User: The target is a TIGR01244 family phosphatase from Alloalcanivorax.

Target sequence: MSDVTHLTPDLAVSPQLRPEDMAGLARAGFRVVINNRPDGESEDQPDHRTMEEAARAAGLAYHYQPVVASEIDDDDARRFAELIRQQPGPVLAFCRTGNRCGKLWERARTLNP

Starting nanobody, numbered sequentially: QVQLVESVGGLVQPGDSLRLSCAASGPTFDSYSFAWFRQVPGKEREFVSHILDDGMRFYADSVEGRFTISRDSAKRTVYLQMNTLAPEDTAAYYCAAFDITKGFYLDPSKADSWGQGTLVTVSS

Modelled complex:
């Protein structure tokens, strides 16, 4: 069971989700899931296509924008923030721990406060 | 329909812990998700934490890592464990119940029921 942290009313971040978590996210009012975690970081990690299928089955939009923490740059952050701005409702972003998602958001806020 | 009663809050020192409970009575406990909100006089009610019917937990950034929400279906009770309390956590705390079919737990106007509120004071 993952703990979700709200950074804003419209953006929350989470550690790795399971496919079965998507239905609960939809019930909680989320409309979009962003996966920031590259495939293959751990052996028990669902791949991004498995996560996409589960999200779509729950009626959620899904985006795969993988980033490596040491390689996050301004373009990554701008792309992340622009994607969120374009969404019709609350967004949940996840990676291994949620940290990369938070760093993307904080960097994006610094670039366009 | 569902009725909520919070435990008594308290006056504590910075760094202390306090556990709030919210007893739910009425129809099916498992048909609801539950949230804690808090309010400082003169400010809008602030989201603290939410727990879904399946146990998924949500936290405001300001409390993540320090507060833990939980639910116990056998006791029909929701808990908020508050650790490492700071003066900024001083507020009236309210539990709320949301019908799981409504889905907007951050919108206080969508709550089915509210508790009476309980005051937590962390000395400065």
């Amino acid at each position: 069971m993952s703990d979700v942290t709200h950074l804003t009313p419209d953006l929350a971040v989470s550690p790795q989700l399971r496919p079965e978590d998507m239905a609960g996210l939809a019930r909680a009012g989320f409309r979009v899931v962003i996966n920031n975690r590259p495939d293959g970081e751990s052996e028990d990690q669902p791949d991004h296509r498995t996560m996409e299928e589960a999200a779509r089955a729950a009626g959620l939009a899904y985006h795969y924008q993988p980033v490596v923490a040491s390689e996050i740059d301004d373009d990554d952050a701008r792309r992340f923030a622009e994607l969120i701005r374009q969404q019709p409702g609350p967004v949940l972003a996840f990676c291994r721990t949620g940290n990369r998602c938070g760093k993307l958001w904080e960097r994006a806020r610094t670039l366009n406060p | 329909q569902v009725q909520l009663v919070e435990s008594v809050g308290g006056l504590v020192q910075p760094g202390d812990s306090l556990r709030l409970s919210c007893a739910a009575s009425g129809p099916t406990f498992d048909s609801y998700s539950f949230a804690w909100f808090r309010q400082v006089p003169g400010k809008e009610r602030e989201f603290v934490s939410h727990i879904l019917d399946d146990g998924m937990r949500f936290y405001a950034d300001s409390v993540e890592g320090r507060f833990t929400i939980s639910r116990d279906s056998a006791k029909r009770t929701v808990y908020l464990q508050m650790n490492t309390l700071a003066p900024e956590d001083t507020a009236a705390y309210y539990c709320a119940a949301f019908d799981i079919t409504k889905g907007f737990y951050l919108d206080p106007s969508k709550a089915d029921s509210w508790g009476q509120g309980t005051l937590v004071t962390v000395s400065s």

All structures and binding effects here are computed, not measured.

In the first round, what do the nanobody edits F104W and L106F do?

Expert: They rank far worse than the starting design, which remains the baseline. In CDR3, F104 only grazes target A28, while L106 rests against target H6 and P9. Both side chains grow, but the variant has no reliable pose to show whether crowding is responsible.

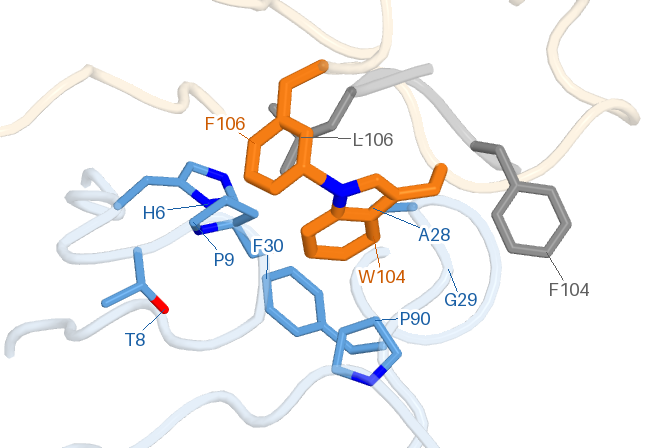
F104W and L106F near target H6, P9 and A28, with old side chains gray, new ones orange and target residues blue. Here and below, any dashes link polar atoms that lie close in one sampled model; the text counts only contacts that most of the models share.

User: What about R57L with L106P?

Expert: The predicted effect is strongly negative, with no dependable pose. R57 in CDR2 forms a salt bridge with target D3, which leucine cannot do. Proline at 106 also constrains CDR3 beside target H6 and P9.

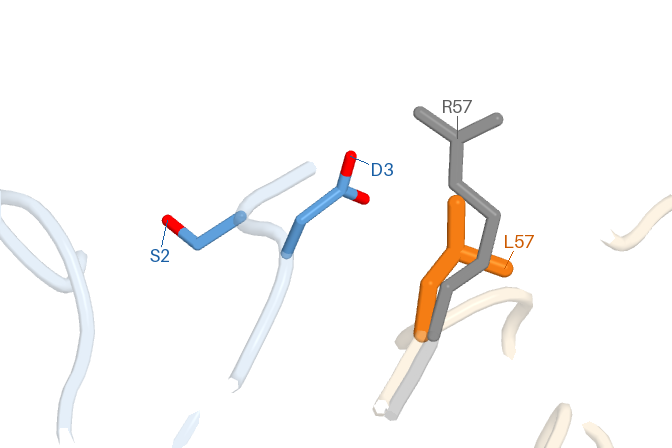
R57L overlaid on the baseline pose, beside target S2 and D3.

User: And R57P with G103Y?

Expert: This ranks far worse, and its placement is uncertain. R57 also shares a backbone hydrogen bond with target V4; proline removes the charge and could distort that pairing. Tyrosine adds bulk where CDR3's G103 skims target R27, A28 and G29.

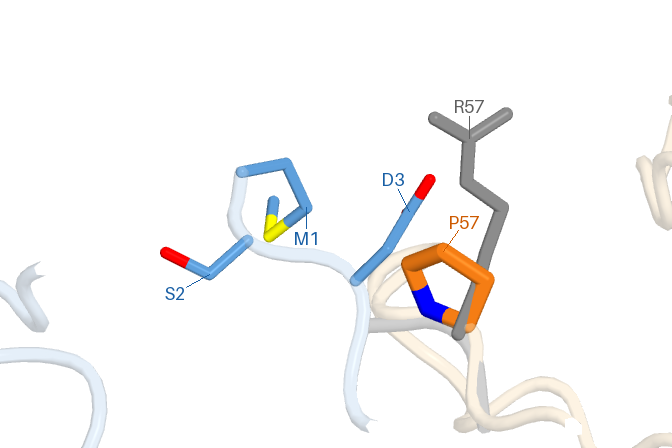
R57P overlaid on the baseline pose, near target M1, S2 and D3.

User: How do F58I and Y59A fare?

Expert: They are computed to be highly unfavorable. In CDR2, F58 nestles among target V4, H6, L25, A28 and F30, while Y59 leans on target D3 and pairs its backbone with V4 and H6. No clear pose emerges, but removing both rings plausibly costs central packing.

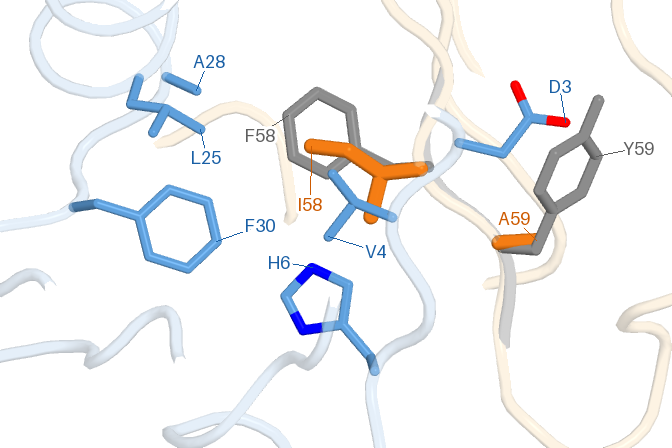
F58I and Y59A overlaid on the baseline pose, with target D3, V4, H6, L25 and F30.

User: What happens with D54N and M56L?

Expert: The variant ranks far worse and cannot be placed reliably. Asparagine gives up the salt bridge from CDR2's D54 to target R27. Branched leucine may also fit less easily than flexible methionine against D21 and L25 on the target's helix.

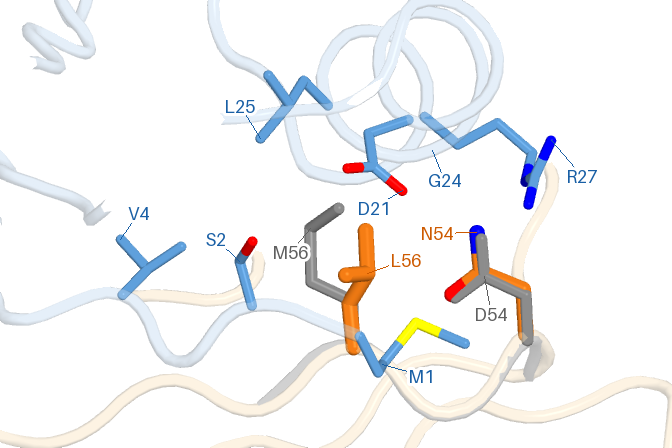
D54N and M56L overlaid on the baseline pose, near target D21, L25 and R27.

User: Next are L52F, D54G, F104L and Y105E.

Expert: Their predicted effect is heavily negative, leaving no trustworthy pose. In CDR3, Y105 hydrogen-bonds to target H6 and lies against A28 and F30, a largely nonpolar spot that should suit glutamate poorly. However, CDR2's L52 also grows beside target G24 and A28, D54 loses its charge and F104 its ring, so the cause is unresolved.

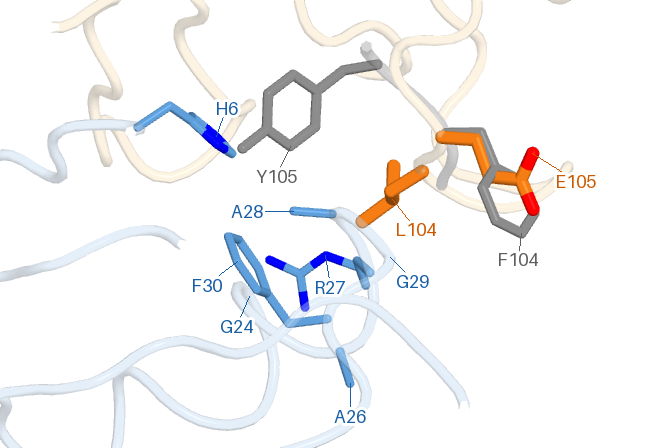
F104L and Y105E overlaid on the baseline pose, near target H6, A28 and F30.

User: What about L52S with D54E?

Expert: That pair ranks far worse, without a settled pose. Serine offers little to replace leucine's nonpolar contact with target G24 and A28. Glutamate keeps the charge facing target R27, though its extra length may alter the geometry.

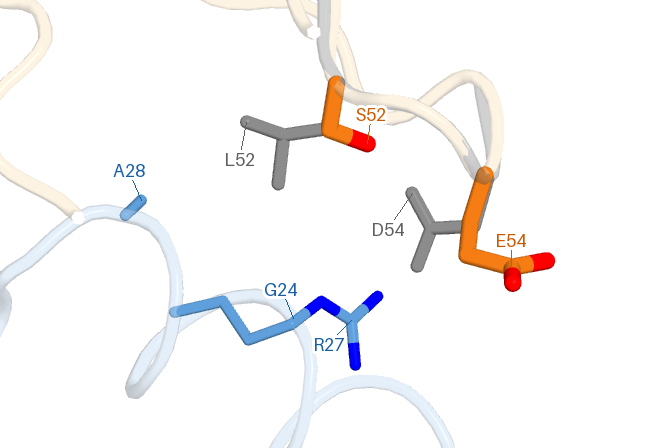
L52S and D54E overlaid on the baseline pose, beside target G24, R27 and A28.

User: And G55I with Y59E?

Expert: These are computed to be very unfavorable, and the docking is uncertain. Glutamate would put a negative charge beside acidic target D3. G55 merely brushes target M1, but CDR2 may need glycine's backbone freedom there.

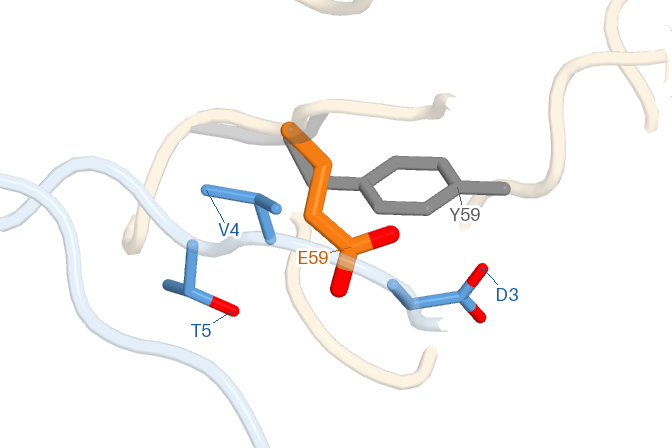
Y59E overlaid on the baseline pose, beside target D3, V4 and T5.

User: How about D53Y and Y59F?

Expert: They rank far worse, again with no reliable pose. Phenylalanine keeps the ring beside target D3 and drops only a hydroxyl. The larger chemical change is at CDR2's D53, whose salt bridge to target R27 is unavailable to tyrosine.

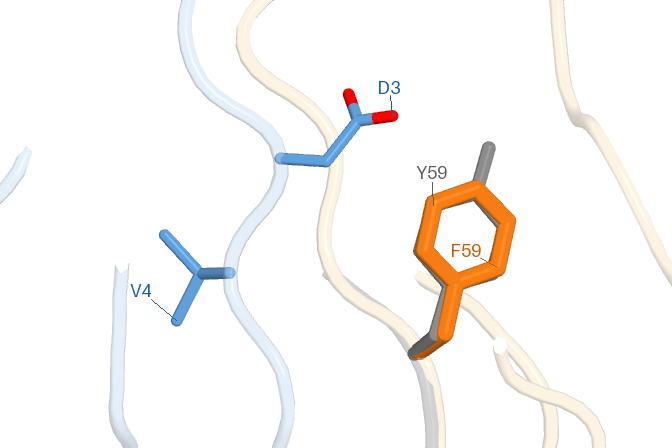
Y59F overlaid on the baseline pose, next to target D3 and V4.

User: What do Y59W and I100G give?

Expert: The predicted effect is sharply negative. Tryptophan enlarges the ring beside target D3, while glycine may loosen CDR3 where I100 lightly meets target R27. With the pose in doubt, neither explanation is established.

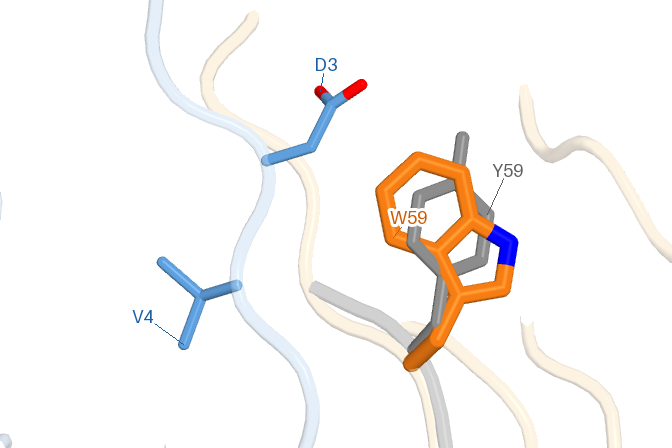
Y59W beside target D3 and V4.

User: And Y59R with T101Y?

Expert: This ranks far better and becomes the baseline. R59 keeps the backbone bonds to target V4 and H6, adding a salt bridge to D3 and a hydrogen bond to T5. In CDR3, T101 has no lasting contact, whereas Y101 just reaches target R27. Nearby F104 also settles against target G29 and F30. Charge pairing and better CDR3 seating could both contribute.

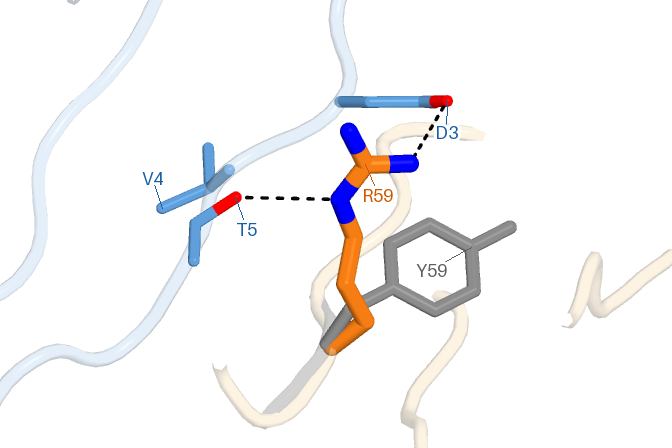
Y59R with target D3, V4 and T5.

User: From there, what about F58L, R59H, Y101F and G103D?

Expert: Together they rank far worse and yield no credible pose. Leucine offers less surface to target V4, H6, L25 and F30, and mostly neutral histidine is unlikely to keep the bridge to D3. Nanobody Y101 also loses its hydroxyl, and position 103 gains a charge near target R27 and A28. Any of these could matter.

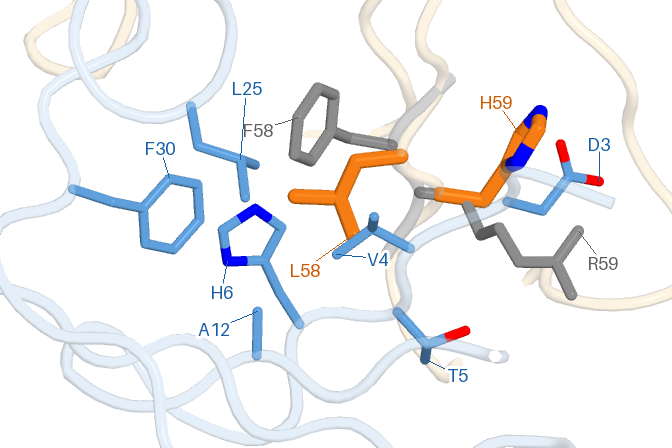
F58L and R59H overlaid on the baseline pose, with target D3, V4, H6, L25 and F30.

User: What if R59Y is paired with I100A?

Expert: The pair is computed to be strongly unfavorable, so the baseline holds. Tyrosine retains the backbone pairing but loses the salt bridge to target D3 and the hydrogen bond to T5. A100, like isoleucine, only grazes target R27. The lost polar contacts may matter, but so may a smaller side chain's effect on CDR3 shape.

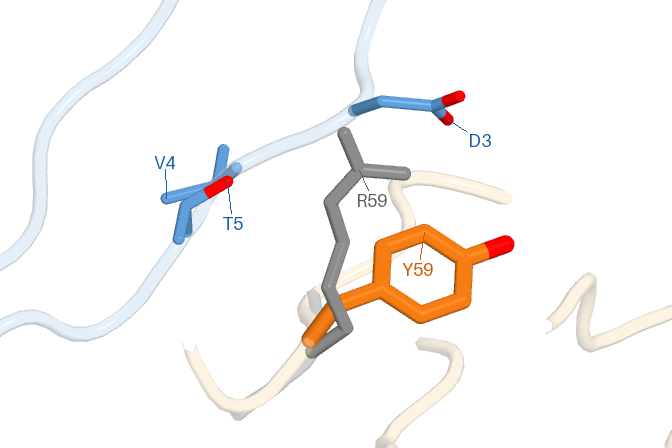
R59Y beside target D3, V4 and T5.

User: How do D54T, I100P, F104W and L106F do?

Expert: They rank better, and all are carried forward. P100 now rests against target R27 and may stiffen CDR3. W104 adds target H6 to its contacts with A28, G29, F30 and P90, while F106 reaches P9 as well as H6. Nanobody Y105 regains contact with target F30. D54 only brushes target G24 and R27 in this baseline, so threonine probably sacrifices little.

F104W and L106F rank far worse in the first round, which suggests that their value depends on the surrounding residues.

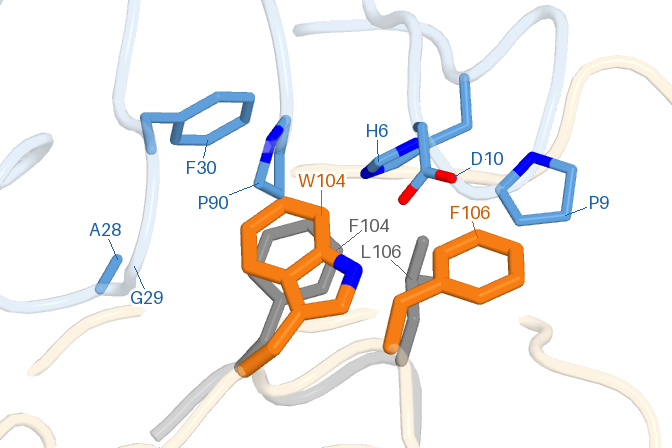
F104W and L106F with target H6, P9, G29, F30 and P90.

User: What about F58L with Y101Q?

Expert: The predicted effect is strongly negative, and no convincing pose remains. Both edits remove rings: F58's from target V4, H6, L25 and F30, and Y101's from target R27, which it now lies against. Every variant replacing F58 ranks far worse, although none changes it alone.

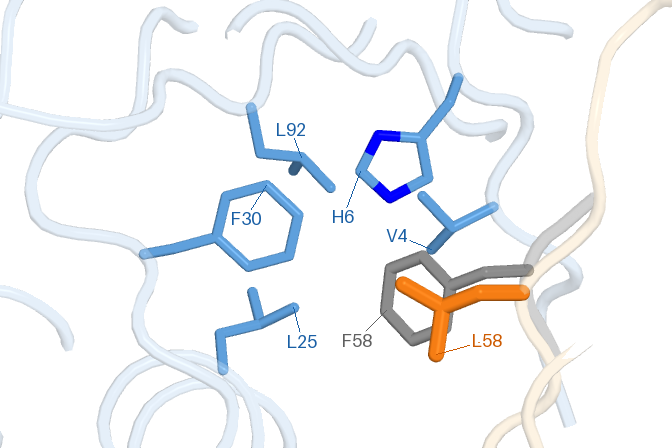
F58L among target V4, H6, L25 and F30.

User: And R59Y with D112A?

Expert: This ranks better and is the new baseline. Y59 gives up the salt bridge to target D3 but keeps its packing and backbone bonds, so arginine is dispensable here. Position 112 in CDR3 has no lasting target contact before or after.

Elsewhere, W104 gains a hydrogen bond to target D10, and framework E64 meets target T5. Meanwhile L52, M56 and R57 lose packing against target A28, L25 and D3, respectively. These mixed shifts do not clearly explain the gain; D112A may act through loop shape.

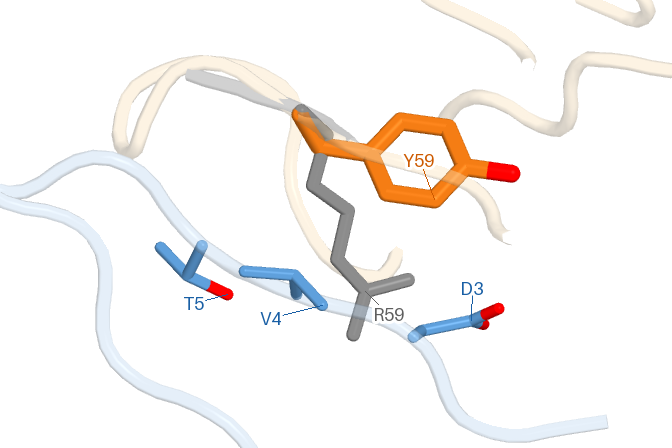
R59Y next to target D3, V4 and T5.

User: What do M56F and P100Y do?

Expert: They are computed to be very unfavorable, with an unresolved pose. A rigid ring may not fit where M56 lies between target V4 and D21. Tyrosine at 100 adds bulk by target R27 and removes proline's backbone constraint.

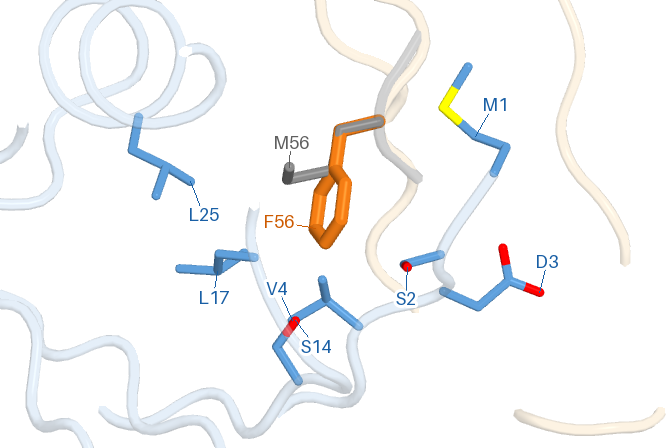
M56F overlaid on the baseline pose, near target V4, L17 and L25.

User: How about L52A with Y59W?

Expert: It ranks far worse, leaving the baseline unchanged. W59 makes the same contacts as tyrosine, but A52 no longer reaches target G24. Although M56 regains target L25, Y101 loses its contact with target A26 and its backbone bond to R27, and W104 loses its bond to target D10. Leucine may help seat CDR3, though the effect of tryptophan cannot be separated out.

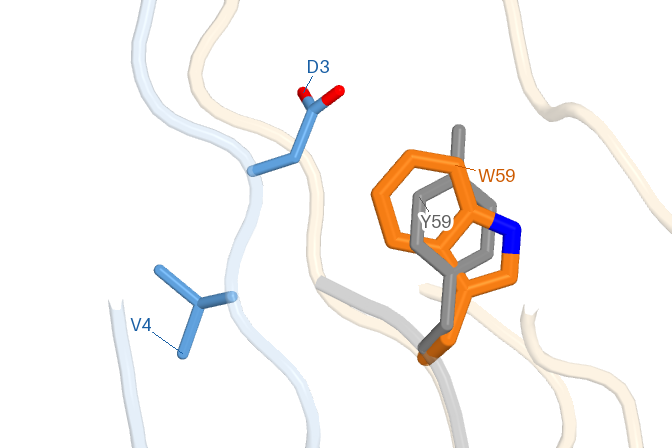
Y59W alongside target D3 and V4.

User: Which design comes out best, and what does this target want?

Expert: The best carries D54T, I100P, T101Y, F104W, L106F and D112A, with tyrosine restored at 59. It ranks far better than the start, and its interface is predicted with confidence.

Its sequence: QVQLVESVGGLVQPGDSLRLSCAASGPTFDSYSFAWFRQVPGKEREFVSHILDTGMRFYADSVEGRFTISRDSAKRTVYLQMNTLAPEDTAAYYCAAFDPYKGWYFDPSKAASWGQGTLVTVSS

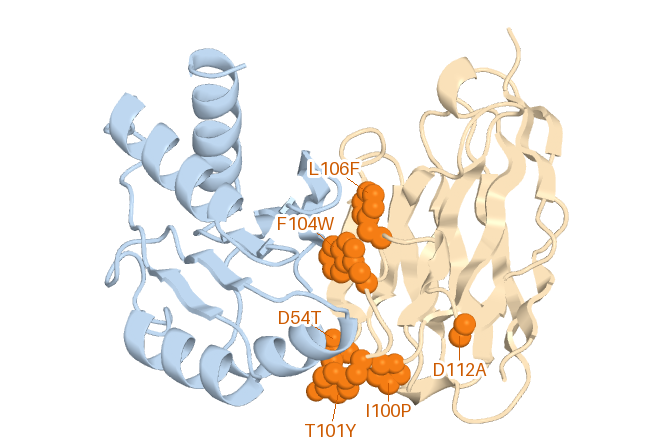
The whole final complex, with the target pale blue, the nanobody pale orange and side chains that differ from the start as orange spheres.

The predictions favor backbone pairing of nanobody R57, Y59 and D61 with the target strand at V4 and H6, supported by framework F47 against H6. They favor a positive charge at 57 for target D3, and phenylalanine at 58 for the patch formed by target V4, H6, L25 and F30. Position 59 accommodates tyrosine or arginine, depending on context.

Along the target's helix, the preferred set is leucine at 52 against G24, flexible methionine at 56 by D21, and an acidic D53 for R27. Nanobody P100 and Y101 also meet target R27, while position 54 need not stay acidic. With that CDR3 arrangement, aromatic W104, Y105 and F106 cover target H6 and the neighboring loops at P9 and F30.

The predictions argue against shrinking nanobody L52 or F58, removing the charge at 53 or 57, placing acids at 59 or 105, and adding bulk at 55, 56 or 103. Every round combines edits, so these preferences remain inferences about individual positions.